Reviewing a minibinder against an Asgard TrmB C-terminal domain-containing protein

A phenylalanine on one of the target's strands marks this site, its ring set in a largely hydrophobic surface bordered by helices and loops. The target is a transcription regulator TrmB C-terminal domain-containing protein from the Asgard group, and the binder is a 91-residue minibinder. All structures and binding effects described here are computed, not measured.

Target sequence: MSELEDKEAEIQRLKKMSKELWDSKEEYKKKIKFLEDRIFKTLERHKFTTVQGIEKTKLTSEVVDEMIKSAKEQLLIVTPYIDSEYTGRLMQKNTEDDVEVILVTKELGQIKTKSKEIKDAIKLLKGFEKIQHIETLFANSLLIIKDKEECYFSTGALSKDDLEISYNLGLLSKEKDDVTILSNFFKKHVPSFITF

Starting binder sequence: GEFSEDLEVIDKLFDAVERRVDDAEDGDDDDDDDDDDEEELVIEAFALIISIFLAALGISDDDDDDDSMELFEHVSKRMNKISAKIIRRFN

This is the structural model for those sequences.
Amino acid sequence: MSELEDKEAEIQRLKKMSKELWDSKEEYKKKIKFLEDRIFKTLERHKFTTVQGIEKTKLTSEVVDEMIKSAKEQLLIVTPYIDSEYTGRLMQKNTEDDVEVILVTKELGQIKTKSKEIKDAIKLLKGFEKIQHIETLFANSLLIIKDKEECYFSTGALSKDDLEISYNLGLLSKEKDDVTILSNFFKKHVPSFITF
Amino acid sequence: GEFSEDLEVIDKLFDAVERRVDDAEDGDDDDDDDDDDEEELVIEAFALIISIFLAALGISDDDDDDDSMELFEHVSKRMNKISAKIIRRFN
């Protein structure tokens, strides 16, 4: 009696263990396929940028420069800091092309790289009321949204040194979903320009 | 939750990229194909990280705005750390 019951109990335990292992394998297969599909779709839909000009990517500075040059209506920008060259380019787009510019940076006191050029550029921005300049604690990377139709997200900041010399990883997208997601993020976490 | 799972996946991907960058420092100077393979791996991991990041941002308009800010800051910091490691190898 007990030996047969022991064998039946072991058979049931082995059946349960086998089912649990099979279920776990099926969960891993689903996760792997999900991740593979996401990688494939991202690589198909996006252009990647680096500073070093890897053949499969575009140069970061060329992408950023073209976005600013081609803007016709609006530039929404998050960057840790900005240099004098890019400050001048944004002012020119605003005054000559009538492009609305909303620029979010870190506070000057939080910028670890405190070159005189960076400090002078930020002071110039504070005197130029046509560009809405907002200082925040979260501006830790570069985000550019152009005309509600194109977006760019990368490491670094909107400066020549970061875009031409330092290694940079970036992603350029014209996908409507990406632009919408990042635009909603910008609006949610950046004070409304209407609050004044 | 789903946000917590996405953050853990993002962290594991960043950890794998950092380990790969660290390991390559030791030995693969004599073959240009190895450099292309490492950079392609970094780009593929970056693609996956960004796809998860964008998906997580897309659902964050539910109830918790702090999660989207935390995710943005976290991804930004991890990406900048990887960039700094890579620049050391190219200079």

That phenylalanine is target F153, and the binder reaches it with F53 on helix 2 and with F72 and M79 on helix 3. Helix 2 also covers target F48, L171 and L182, while helix 3 runs from target H189 past the F138 loop to Y167. Mutations always refer to the binder. Each variant is made from the reference, meaning the best design so far, and its mutations are kept only if it becomes the new reference.

The first variant is E39L/I50F/S76Q/S83A. On helix 2, E39 grazes target I54 and I50 rests on target L171. On helix 3, S76 touches target N140 and hydrogen-bonds to S141, while S83 lies against target T155. If these mutations are engineered into the binder, the target is predicted to find it a tighter partner, and the variant becomes the reference. L39 now sits against target I54, F50 adds target F153, and A83 stays on target T155. Q76 hydrogen-bonds to target N140 and S141 and to the backbone of F138 and N140, and also reaches F153. Fuller hydrophobic packing and a longer polar reach plausibly help, but no single mutation can be credited.

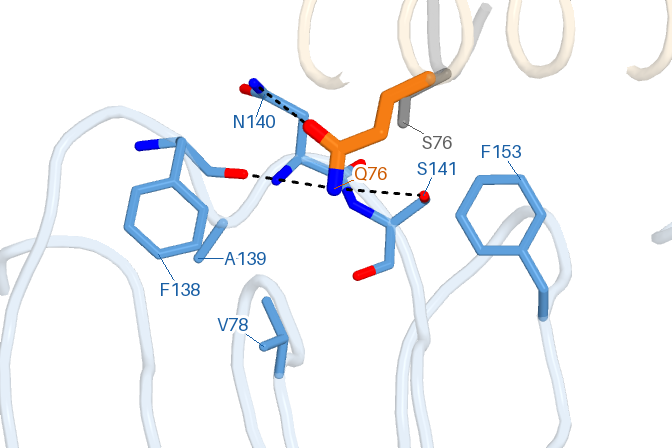
S76Q with target F138, N140, S141 and F153, showing the old side chain in gray, the new one in orange and the target's residues in blue. These views use one predicted model apiece and draw its polar contacts as dashes; some don't hold up in repeat predictions, and the text doesn't count them.

N80D changes a helix 3 asparagine that hydrogen-bonds to the backbone of target N140. Applied to the reference, it is predicted to be highly detrimental to binding. D80 only brushes target N140, S141 and T155, and binder S51 loses a hydrogen bond to target R38. Aspartate has nearly the same shape but cannot donate a hydrogen bond, so the likely cost is a missing donor and a negative charge near backbone carbonyls.

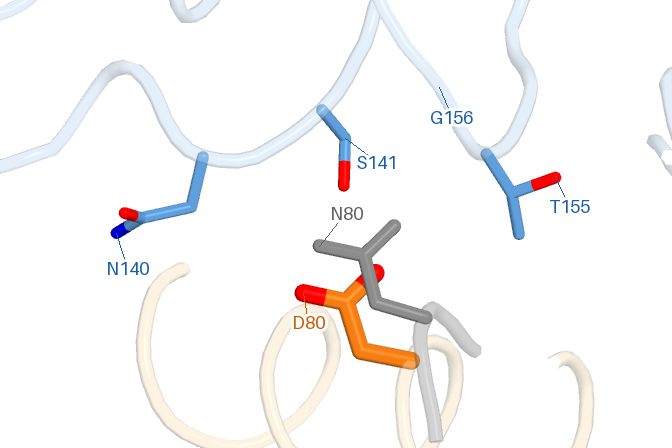
N80D with target N140, S141, T155 and G156.

M69H/E73D alters adjacent turns of helix 3, where M69 touches target F138 and H189 and E73 also leans on target F138. The pair greatly weakens predicted binding. The binder cannot be placed reliably, so there are no new contacts to explain the loss or to apportion it between the mutations.

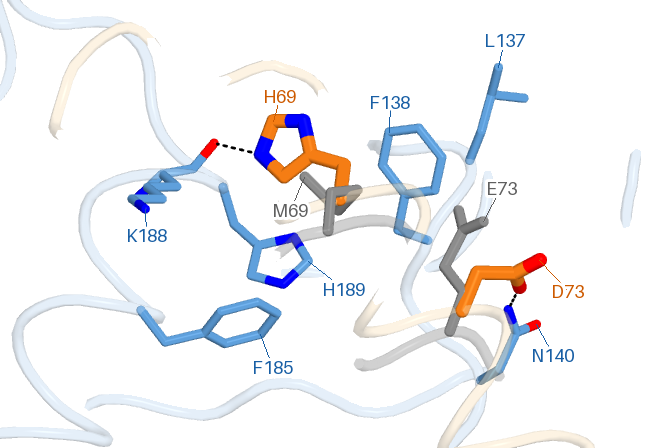
M69H/E73D with target F138, N140, F185 and H189.

F50W enlarges the helix 2 ring that lies against target F153 and L171. With this mutation built in, the target is expected to find the binder a tighter partner, and W50 is carried forward. The tryptophan keeps those contacts, extends to target H46 and L182, and makes hydrogen bonds with target H46 and D178. This pocket appears to have room for a larger ring and a polar edge that suits the indole nitrogen, which phenylalanine lacks.

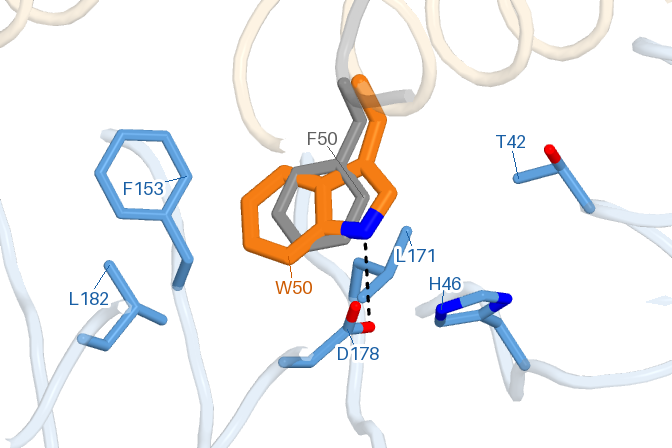
F50W with target H46, F153, L171, D178 and L182.

L57Y/I82W replaces a helix 2 leucine resting on target I181 and F185, and a helix 3 isoleucine with no consistent target contact. Applied together, the mutations are predicted to be very damaging to binding. No dependable model of the complex emerges. Crowding by a larger ring is conceivable, but either position could be responsible.

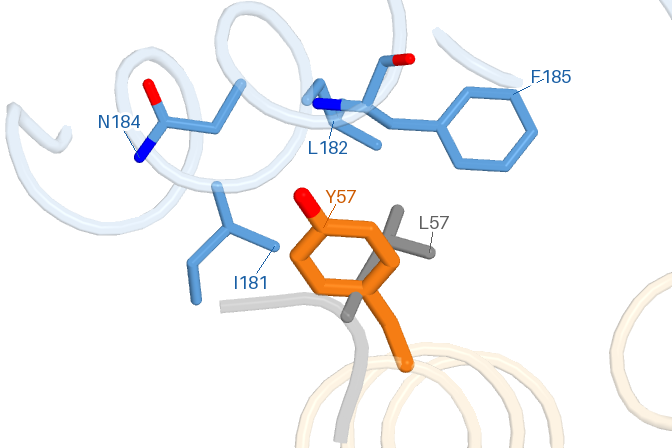
L57Y with target I181, L182, N184 and F185.

L39A/A47L shrinks one helix 2 residue and enlarges another. L39 touches target I54, and A47 nestles among target T42, L43 and F48. The combination sharply weakens computed binding. The binder shifts on the target: A39 loses its contact, L47 meets target H46, F48 and L171, and binder D6, V9 and L13 come against target K31, Y28 and L35, respectively. Leucine may be too large for the alanine's niche, although the loss at position 39 could also matter.

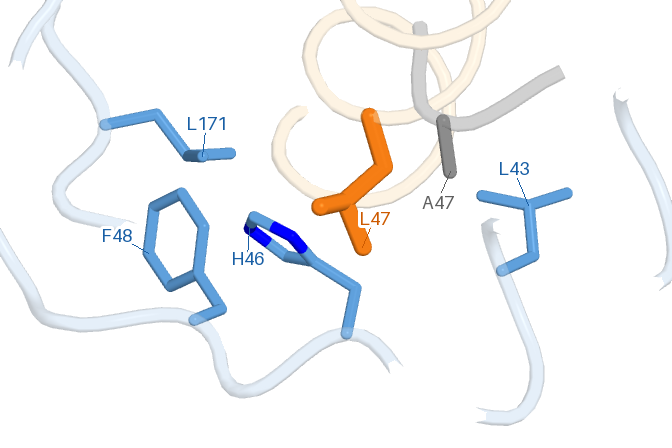
A47L with target L43, H46, F48 and L171, the old binder overlaid on the new pose.

S51F/A83E changes a helix 2 serine hydrogen-bonded to target R38 and a helix 3 alanine lying against target T155. If both are introduced, the target is predicted to find the binder a much looser partner. The bound arrangement is too uncertain to interpret. Phenylalanine gives up the serine's hydroxyl and glutamate brings bulk and charge to a close contact, so either is a plausible cause.

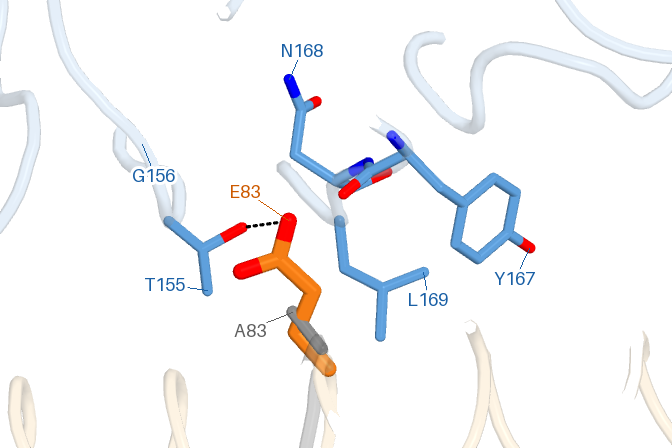
A83E with target T155, G156, Y167 and L169.

M69L/I87E acts on helix 3, where M69 contacts target F138 and H189 and I87 contacts target Y167. Applied to the reference, it is predicted to be beneficial for binding, and both mutations are kept. L69 retains its neighbors and adds target F185, while E87 lies along target S166 and Y167. Elsewhere, binder E40 gains a salt bridge to target K56 and binder A83 reaches target Y167. A branched leucine may fit the aromatic cluster better, and glutamate may suit a partly exposed rim, but their effects are not separated.

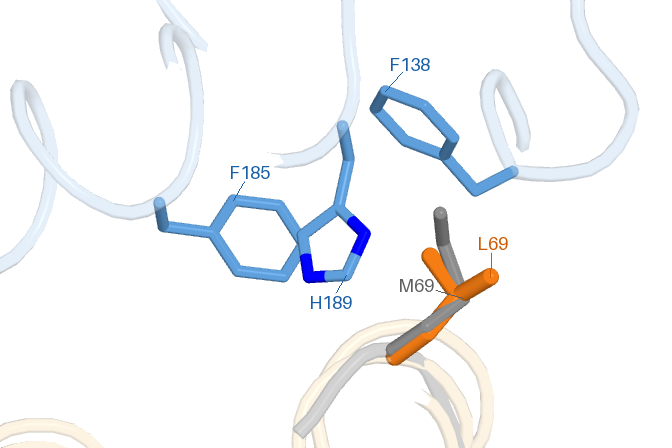
M69L with target F138, F185 and H189.

E25A/I86L changes a helix 1 glutamate that makes no lasting target contact and a helix 3 isoleucine resting on target Y167. It leaves predicted binding essentially unchanged, so the reference stands. A25 stays off the target, and L86 touches target L169 as well as Y167, while the salt bridge from binder E40 disappears. Position 86 seems to accept either aliphatic shape.

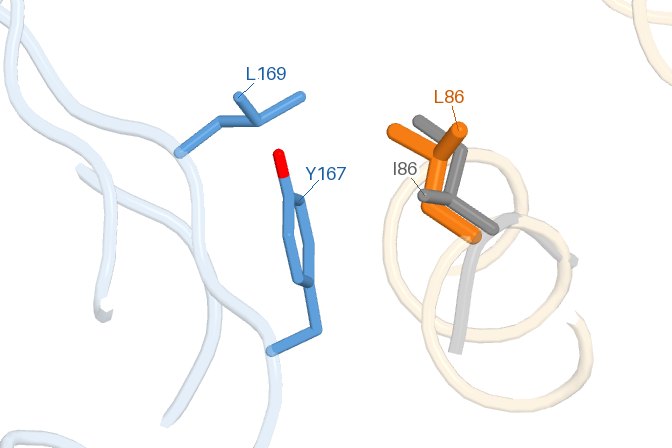
I86L with target Y167 and L169.

L39V/I52Y/F53A/G58W spans helix 2. L39 sits on target I54 and F53 on target F153, while I52 and G58 only skim target R38 and I181, respectively. With this set in place, the target is expected to find the binder a far looser partner. V39 still meets target I54 and W58 reaches target F34 and I181, but neither Y52 nor A53 holds a contact. Losing the ring against target F153 is one plausible cost, though four simultaneous mutations leave the cause open.

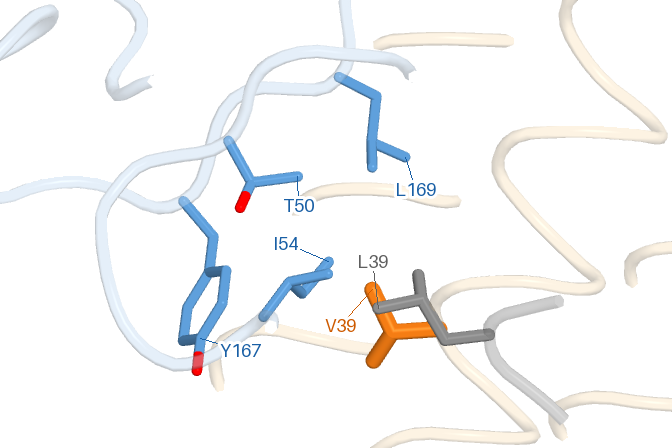
L39V with target T50, I54, Y167 and L169.

D36E/E73D lengthens a helix 2 acid with no regular partner on the target and shortens the helix 3 acid that leans on target F138. Applied to the reference, it is predicted to be roughly neutral for binding, and it is not kept. E36 remains unengaged, and D73 trades its contact with target F138 for a hydrogen bond to target N140. Binder Q76 loses its bond to the backbone of target F138, so gains and losses may simply cancel.

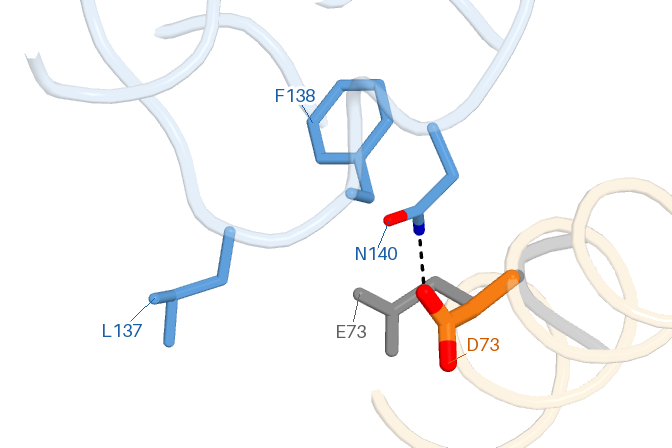
E73D with target L137, F138 and N140.

A47S/E73D pairs the same shortening beside target F138 with a hydroxyl on the alanine tucked among target T42, L43 and F48. It weakens modelled binding. D73 touches target F138 and hydrogen-bonds to N140, but S47 holds no stable contact, and binder E44 and L48 lose contacts with the target helix bearing L35, R38 and I39. The neutral result for D36E/E73D suggests that serine is a poor fit for this mostly nonpolar niche, although A47S is not tested alone.

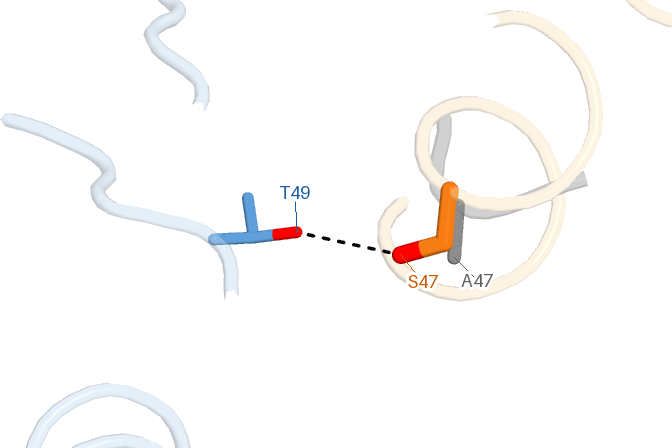
A47S with target T49, the old binder overlaid on the new pose.

L54N/A83V/I86E/E87K involves both interface helices. L54 lies against target D178, I181 and L182. Binder A83, I86 and E87 surround target Y167, with A83 also on target T155 and E87 on target S166. If all four are engineered in, the target is predicted to find the binder a much looser partner. No trustworthy placement results. Making two hydrophobic contact residues polar is a reasonable suspicion, but there is no structural evidence to settle it.

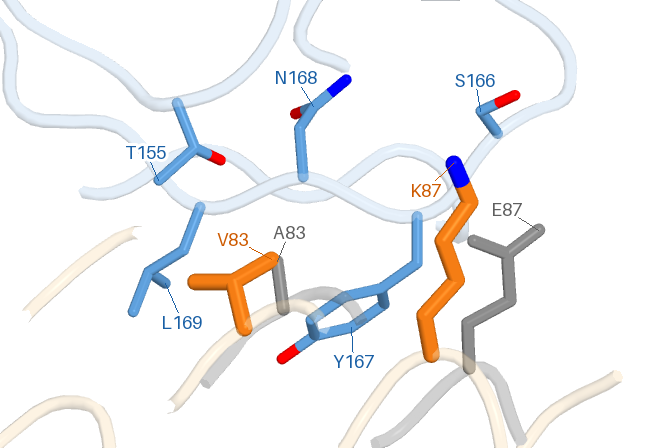
A83V/E87K with target T155, S166, Y167 and L169.

S68G removes the helix 3 side chain at a position that hydrogen-bonds to target H189. Applied alone, it is predicted to be about neutral for binding, and the reference keeps serine. G68 makes only glancing contact with target F185. Binder D65 loses its salt bridge to target K188, while binder D63 gains a backbone hydrogen bond to that lysine. These peripheral polar contacts appear to be replaceable.

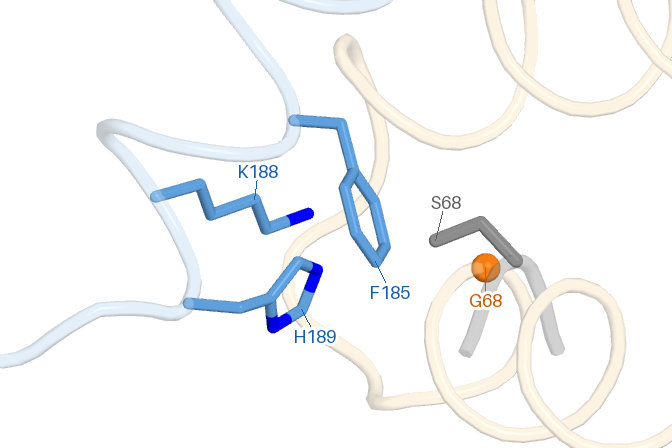
S68G with target F185, K188 and H189.

L57F puts a ring in place of the helix 2 leucine that touches target I181. It weakens predicted binding. F57 reaches target L182 and F185 as well as I181, yet binder W50 loses its packing against target D178 and binder L48 loses target R38. The ring may gain its local contacts by disturbing how the rest of the helix sits.

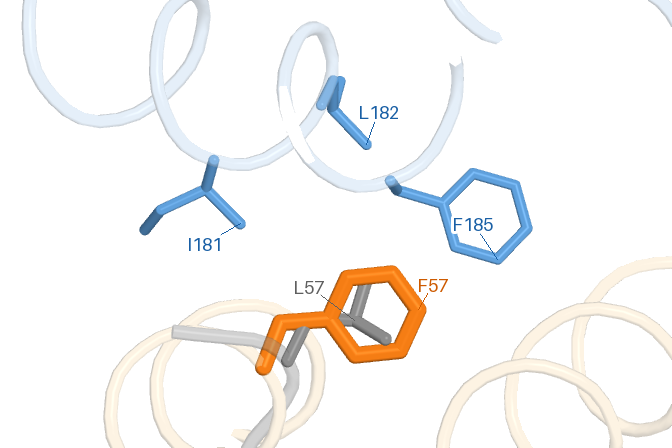
L57F with target I181, L182 and F185.

F53Y adds a hydroxyl to the helix 2 ring that meets target F153. With this one change, the target is expected to find the binder a far looser partner. The complex is not modelled with any certainty, so the reason must be inferred from chemistry. The ring's tip probably lies in a snug nonpolar space with neither room nor a partner for a hydroxyl.

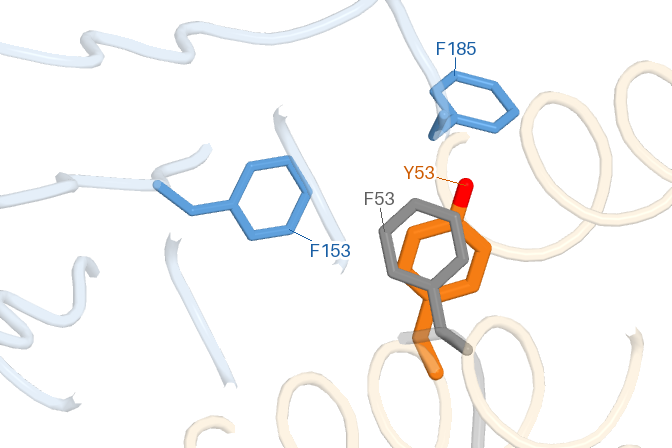
F53Y with target F153 and F185.

L57M/E73D changes the leucine on target I181 and the glutamate on target F138. Applied to the reference, it is predicted to be detrimental to binding. M57 contacts target F185 instead of I181, D73 hydrogen-bonds to target N140, and binder F53 loses target F153. Since E73D is tolerated alongside D36E, methionine may be unsettling helix 2, though this variant does not isolate it.

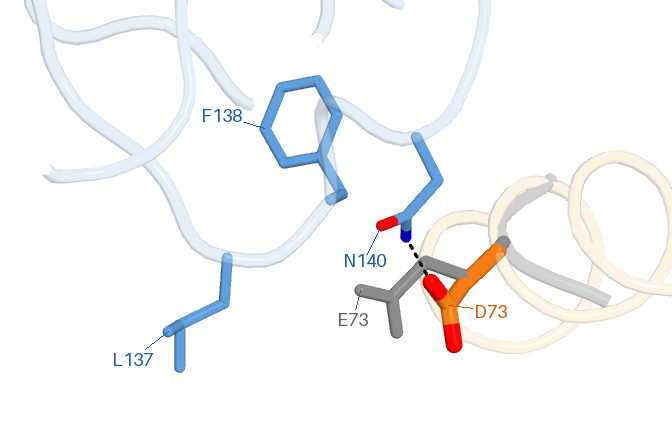
E73D beside target L137, F138 and N140.

E44V/L54A/N80D/A83V changes two residues on each interface helix. E44 touches target I39, and L54 touches target D178, I181 and L182. N80 hydrogen-bonds to the backbone of target N140 and G156, and A83 sits against target T155 and Y167. The set severely weakens computed binding and yields no reliable bound structure. N80D is very costly alone in an earlier reference and could be sufficient here, while the effects of the others remain unknown.

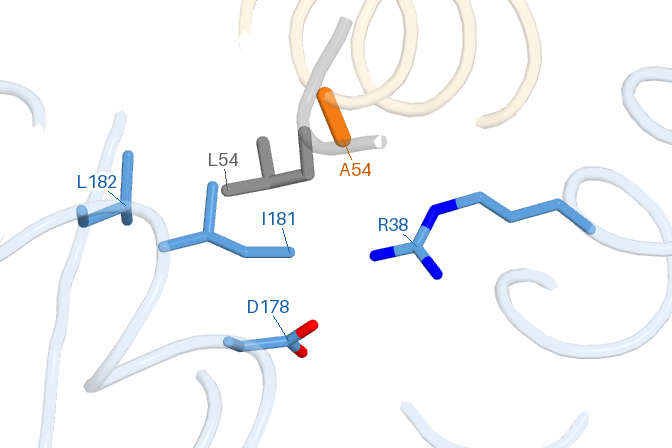
L54A with target R38, D178, I181 and L182.

The best design overall is the reference established by M69L/I87E, which carries E39L/I50W/M69L/S76Q/S83A/I87E relative to the start. It is predicted to bind far better than the starting design, and its interface is modelled with confidence.

Final binder sequence: GEFSEDLEVIDKLFDAVERRVDDAEDGDDDDDDDDDDELELVIEAFALIWSIFLAALGISDDDDDDDSLELFEHVQKRMNKIAAKIERRFN

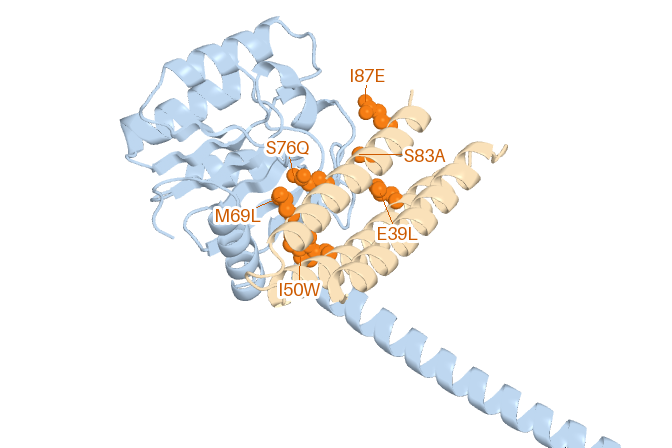
The whole final complex, with the target in pale blue, the binder in pale orange and the side chains that differ from the start as orange spheres.

On helix 2, the predictions favor a closely fitted hydrophobic face. The clearest preferences are tryptophan at 50, covering target F153 and L171 while hydrogen-bonding to H46 and D178, and phenylalanine over tyrosine at 53. Leucine is favored at 57, where every variant with a ring or methionine fares worse. Combined mutations give less direct support for alanine at 47, leucine at 39 and 54, and serine at 51 facing target R38.

On helix 3, the predictions favor neutral amides that can bond to the target's loop backbone: asparagine at 80 and, less certainly, glutamine at 76. The best design also places L69 and the unvaried F72 against target F138 and F185, and sets a small A83, an aliphatic I86 and E87 around target Y167. Binder positions 25, 36, 68, 73 and 86 appear to tolerate modest changes. The predictions argue against aspartate at 80 and added bulk at 53 or 57, and more tentatively against larger or polar residues at 47, larger ones at 83, and small or polar ones at 54.